Biochemist: A tryptophan stands out on one helix of this site, among greasy side chains and acidic ones. What protein does it belong to?

Structural biologist: The SOS operon TUM protein of Escherichia phage 186. All structures and outcomes here come from computation, with nothing measured at the bench.

Biochemist: The target sequence is MDRELNEHVMIERVEMIARLTAEGTCQERDREIALNLIAEIARGNLMKNNNFSVVFSAPPVGETFAKEGKVKVNITLDKDQKIGQPVIDAFQCELTKRIQSVFPSTRVTVKKGSMTGVELMGFDKDSDREALDSILQEVWEDESWR

The starting minibinder, 64 residues long, is SNEENNRELALLKLLLAANLQELRRYIEEFIKRPSKETIRKIIRTLKKIFKIIKFIFEVIRRSQ

The two are predicted to dock like this:
């Protein structure tokens, strides 16, 4: 069995859980259980094929002074990845340049920490978050800065 | 090189973290207010996550 078949099965399971939750008369607790099942399915595939750890990051509730807050992108890189500080500085510089070309007032920080994470503050539109995702992918694909 | 592979892996893990965060947001949105559009976003995000995982395994395989 190849990985393509395994992915198809996982996608079908997530679609089924989401559809049944939407179409059923589910209580709020049942919806939370469905969310946890979907997260476990995704995490399970990571554990089967992996030597890395990634934790779901949720934006902190109640940390926002969004009506006054500046737009921020906070990136944490796993300190155990053995990445030299000059590479981290170059990444932060390149990422900041590209993000600010689209979102001029955005503050970008990159630091080492106990787990890899991305925190987006002030990006309420789906299109804005998709643009940030595209920028991250472009930096990842462009070898010229590293 | 081992250093180049470590950098690529770190960046791929960052992309993975970003897309897992988006998946969580769309799942929470779906549970709060179900819609076909949110299901499409969940599926699209899952496909991105699996592609990223495939690249991670390619980097790990090259490092051996």

What happens when we change the binder's glutamate 29 to arginine?

Structural biologist: Glu29, on the first helix, sits near a like charge, target Asp126. The predicted gain is large, and this candidate becomes the current lead. Arg29 forms a salt bridge with Asp126, probably turning repulsion into attraction.

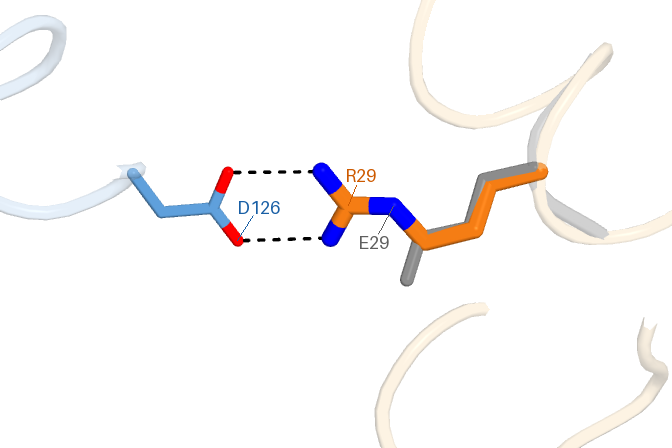
Glutamate 29 to arginine beside target Asp126, with the old side chain gray, the new one orange and target residues blue. Each close-up shows one of several predicted models, with close polar atoms joined by dashes; only those that persist from model to model count as bonds in the text.

Biochemist: And isoleucine 53 to leucine?

Structural biologist: Ile53, on the second helix, has no consistent partner in the current lead. The ranking hardly moves, so isoleucine stays. Leu53 meets target Phe52 in a shifted pose, without evident benefit.

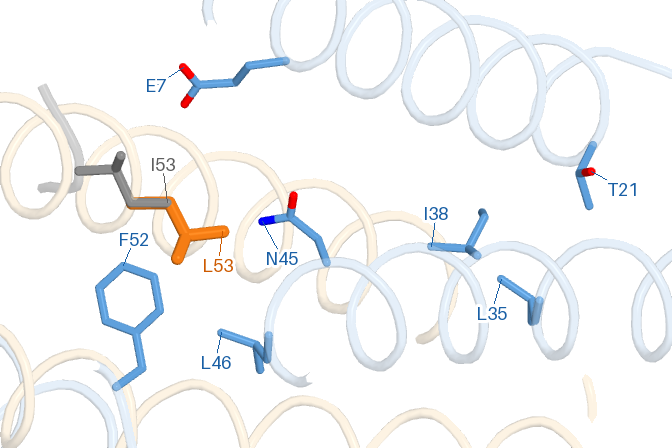
Isoleucine 53 to leucine, with target residues including Leu46 and Phe52.

Biochemist: What about leucine 20 to tyrosine?

Structural biologist: Leu20, on the first helix, rests against target Phe56. The predicted effect is neutral, and the current lead stands. Tyr20 hydrogen-bonds to target Arg43, perhaps an even trade for the lost packing.

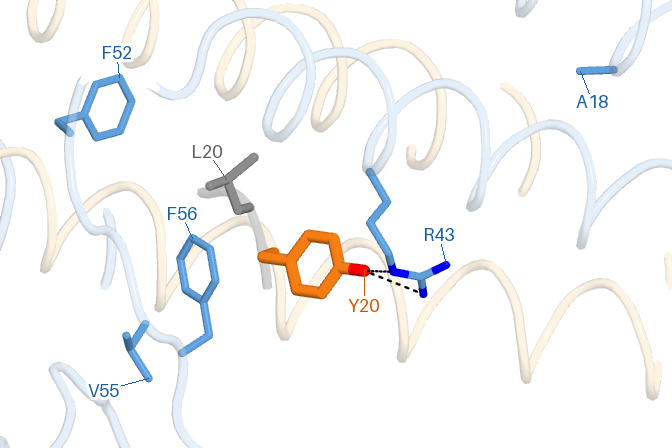
Leucine 20 to tyrosine, with target Arg43, Phe52 and Phe56.

Biochemist: How does alanine 18 to tyrosine fare?

Structural biologist: Ala18, midway along the first helix, touches target Val118. This candidate ranks better and is carried forward. Tyr18 keeps that contact, reaches target Leu120, Asp133 and Leu136, and hydrogen-bonds to the backbone of Arg129. The larger side chain likely fills space that alanine leaves empty.

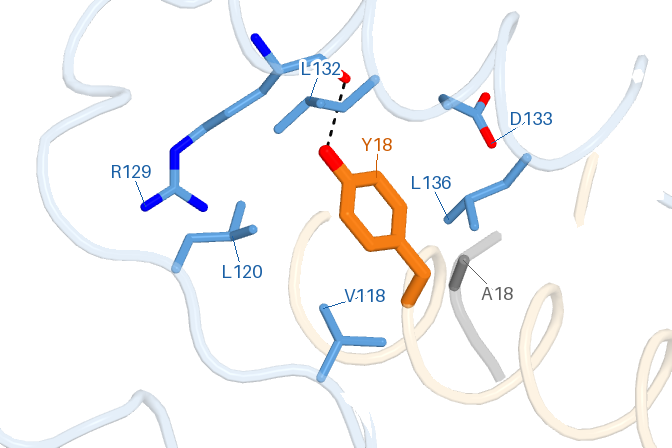
Alanine 18 to tyrosine, with target Val118, Leu120, Arg129, Asp133 and Leu136.

Biochemist: Asparagine 6 to tryptophan?

Structural biologist: Asn6, early in the first helix, only grazes target Gln81 and Ile83. The result is a tie, so asparagine remains. The pose shifts and Trp6 lies against Gln81, while binder Lys13 loses its hydrogen bond there; the changes may cancel.

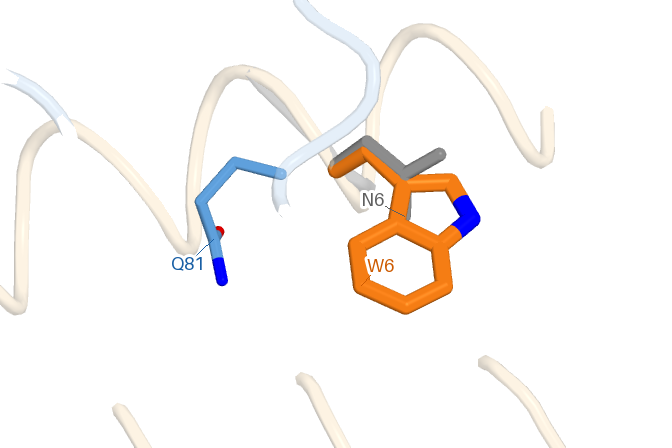
Asparagine 6 to tryptophan, with target Gln81.

Biochemist: What does glutamate 22 to aspartate do?

Structural biologist: Glu22, on the first helix, leans on target Arg129 and pairs with its charge. There is no clear predicted gain or loss, and glutamate stays. Asp22 retains the salt bridge in a shifted pose, suggesting that either length of acid serves.

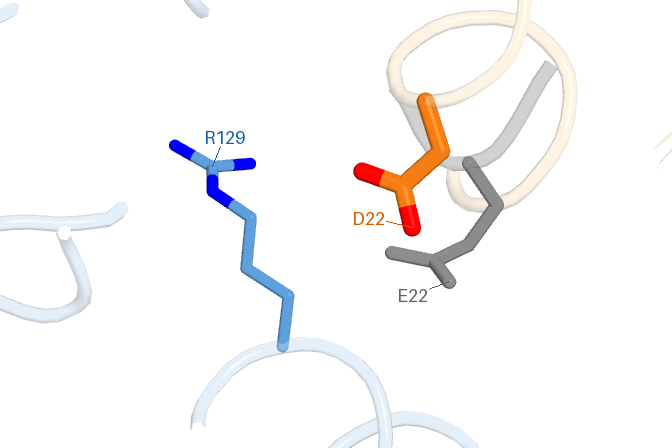
Glutamate 22 to aspartate, with target Arg129.

Biochemist: And proline 34 to glutamine?

Structural biologist: Pro34, in the loop between the binder's helices, contacts target Arg31. This candidate ranks level with the current lead and is set aside. The binder repositions, and Gln34 touches target Asn49 and hydrogen-bonds to its backbone. Binder Tyr18 loses target Leu120, possibly offsetting that.

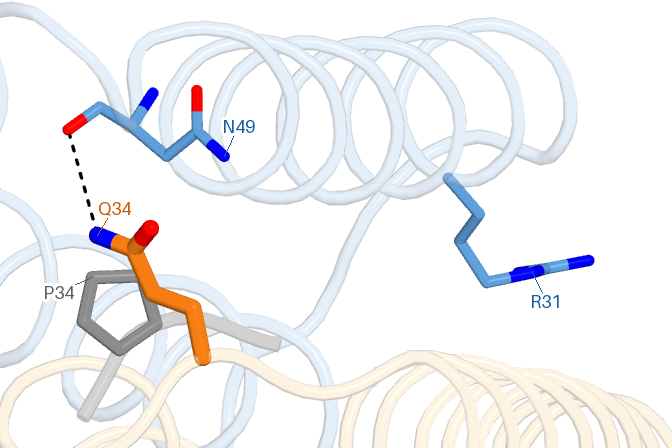
Proline 34 to glutamine, with target Arg31 and Asn49.

Biochemist: What about leucine 14 to glutamate?

Structural biologist: Leu14, on the first helix, nestles among target Ile75, Leu77, Phe91, Thr116 and Val118. The candidate is far inferior by the score and is dropped. No reliable pose emerges, so its contacts are unknown. Burying a carboxylate in such an oily pocket probably costs too much, since the charge must give up its water.

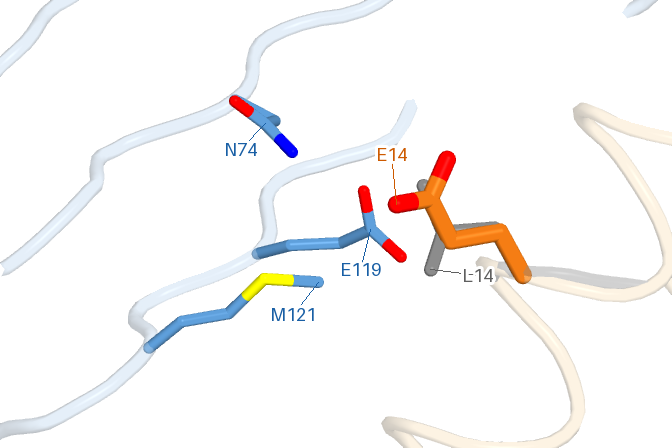
Leucine 14 to glutamate, with target Asn74, Glu119 and Met121.

Biochemist: Tyrosine 18 to methionine?

Structural biologist: Tyr18 touches target Val118, Leu120, Asp133 and Leu136 and bonds to the Arg129 backbone. The predicted effect is slightly positive, so methionine enters the current lead. In a shifted pose, Met18 keeps the packing partners without the hydrogen bond. Filling the space thus seems to be what matters, and a flexible chain may fit a little more easily.

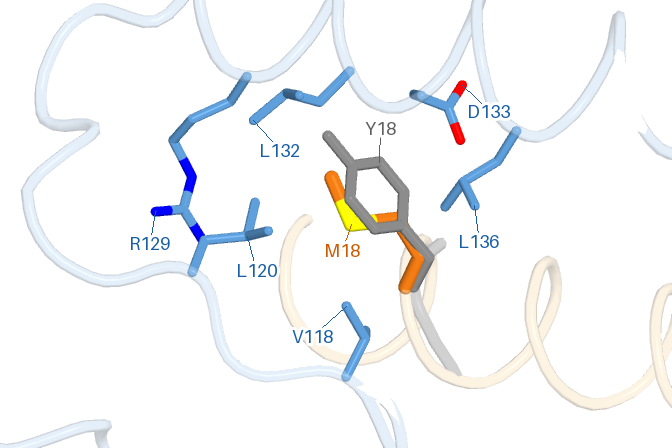
Tyrosine 18 to methionine, with target Val118, Leu120, Asp133 and Leu136.

Biochemist: How about leucine 14 to isoleucine?

Structural biologist: Leu14 now contacts target Ile75, Phe91, Thr116 and Val118. The two rank about equally, and leucine is retained. Ile14 keeps Ile75 and Phe91, exchanging the others for target Leu77 and Leu136. The pocket apparently tolerates another shape that stays hydrophobic.

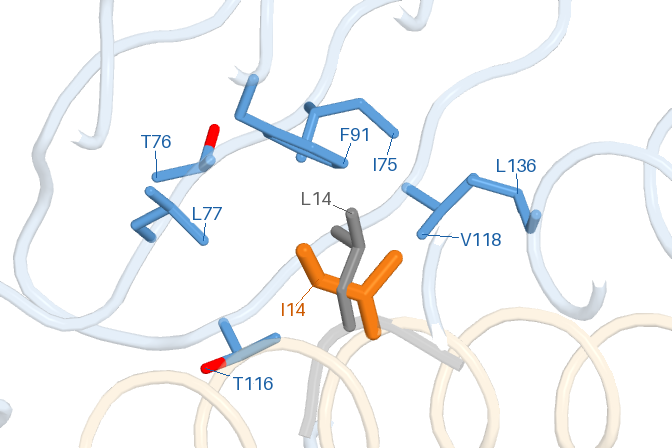
Leucine 14 to isoleucine, with target Ile75, Leu77, Phe91 and Leu136.

Biochemist: And lysine 48 to asparagine?

Structural biologist: Lys48, on the second helix, makes a salt bridge with target Asp133. This is a predicted loss, so lysine stays. Asn48 finds no lasting partner, and binder Met18 and Phe55 lose target Leu136 and Trp140, respectively. New contacts around target Gln81 seem insufficient to replace that packing and the charge pair.

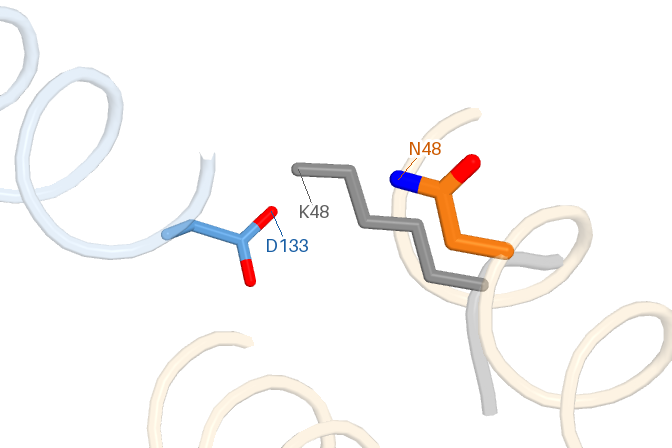
Lysine 48 to asparagine, with target Asp133.

Biochemist: Isoleucine 31 to lysine?

Structural biologist: Ile31, late in the first helix, lies against target Glu32. The ranking is essentially unchanged, and the current lead holds. The pose moves and Lys31 merely brushes target Asn36, suggesting that this position contributes little.

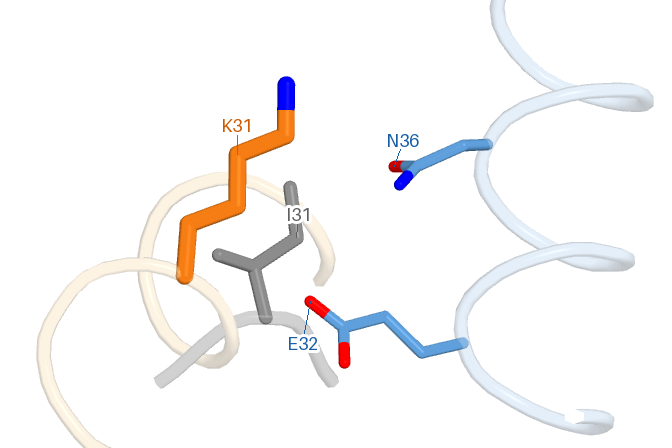
Isoleucine 31 to lysine, with target Glu32 and Asn36.

Biochemist: What comes of lysine 54 to asparagine?

Structural biologist: Lys54, on the second helix, lacks a stable target contact. The substitution is neutral by the score and is not kept. Asn54 skims target Ile38 in an altered pose, and binder Arg44 loses its salt bridge to target Glu130. The contacts don't explain the tie.

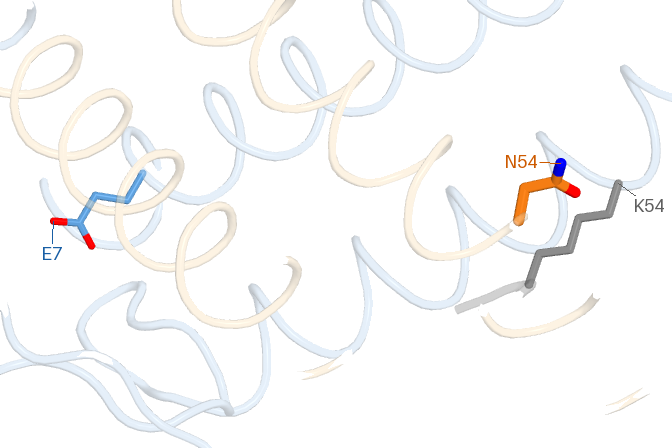
Lysine 54 to asparagine, with target Glu7.

Biochemist: Phenylalanine 30 to leucine?

Structural biologist: Phe30, on the first helix, rests on target Arg31 and Leu35. Neither version is clearly superior, so phenylalanine remains. Leu30 meets target Ala18 and Ala22 as the binder shifts, perhaps swapping one modest patch for another.

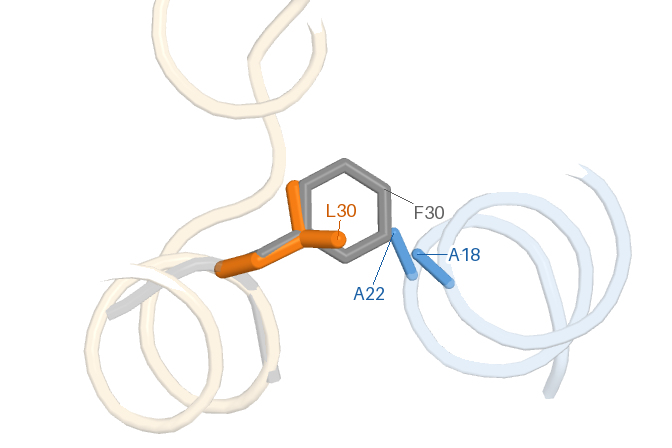
Phenylalanine 30 to leucine, with target Ala18 and Ala22.

Biochemist: And arginine 7 to isoleucine?

Structural biologist: Arg7, early in the first helix, touches target Val87. This candidate ranks better and becomes the current lead. Ile7 contacts target Ile83, Val87 and Arg146, and a nonpolar side chain likely suits the first two. The pose also shifts, with binder Asn6 bonding to the backbone of target Lys82 and binder Met18 trading target Leu136 for Leu132, so the cause may not be purely local.

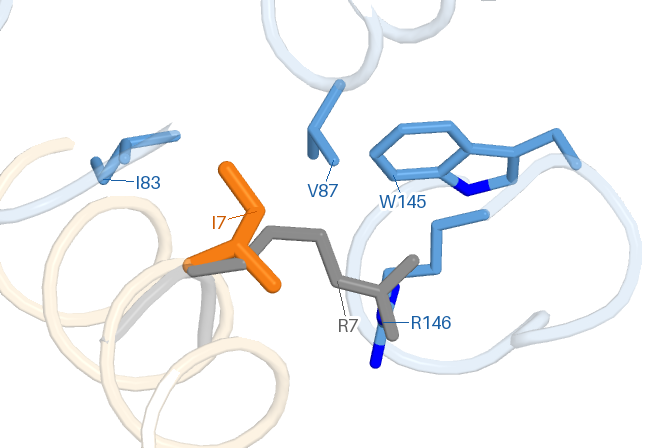
Arginine 7 to isoleucine, with target Ile83, Val87, Trp145 and Arg146.

Biochemist: Which candidate ranks best overall?

Structural biologist: The one carrying Ile7, Met18 and Arg29. It ranks far better than the start, with a confidently predicted interface. Its sequence is SNEENNIELALLKLLLAMNLQELRRYIERFIKRPSKETIRKIIRTLKKIFKIIKFIFEVIRRSQ

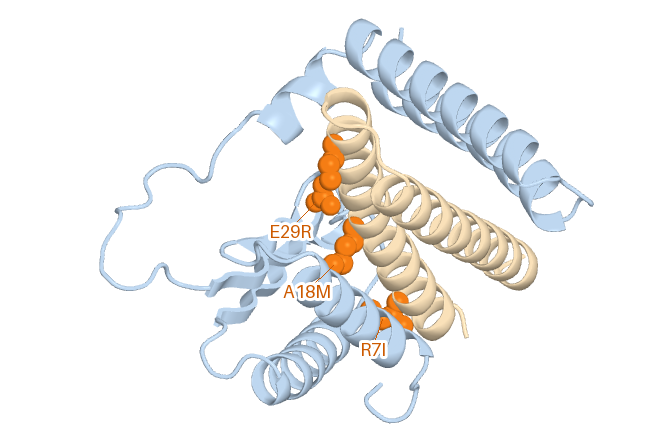
The whole complex, target pale blue and binder pale orange, with side chains that differ from the start as orange spheres.

Biochemist: So what does this target want from a binder?

Structural biologist: The predictions favor a hydrophobic stripe along the binder's first helix: isoleucine at 7 against target Ile83 and Val87, leucine or isoleucine at 14 beside target Ile75 and Phe91, and a large, mostly nonpolar residue at 18 over target Val118 and Leu120. Binder Leu11, Leu12, Leu15 and Phe55 surround the target's tryptophan, Trp140, although no substitution tests them.

Alongside that stripe they favor complementary charges: arginine at 29 for target Asp126, lysine at 48 for target Asp133, and either acid at 22 for target Arg129. The substitutions at 6, 20, 30, 31, 34, 53 and 54 make little difference. What they argue against is an acid at 14 or 29, a side chain as small as alanine at 18, and giving up the positive charge at 48.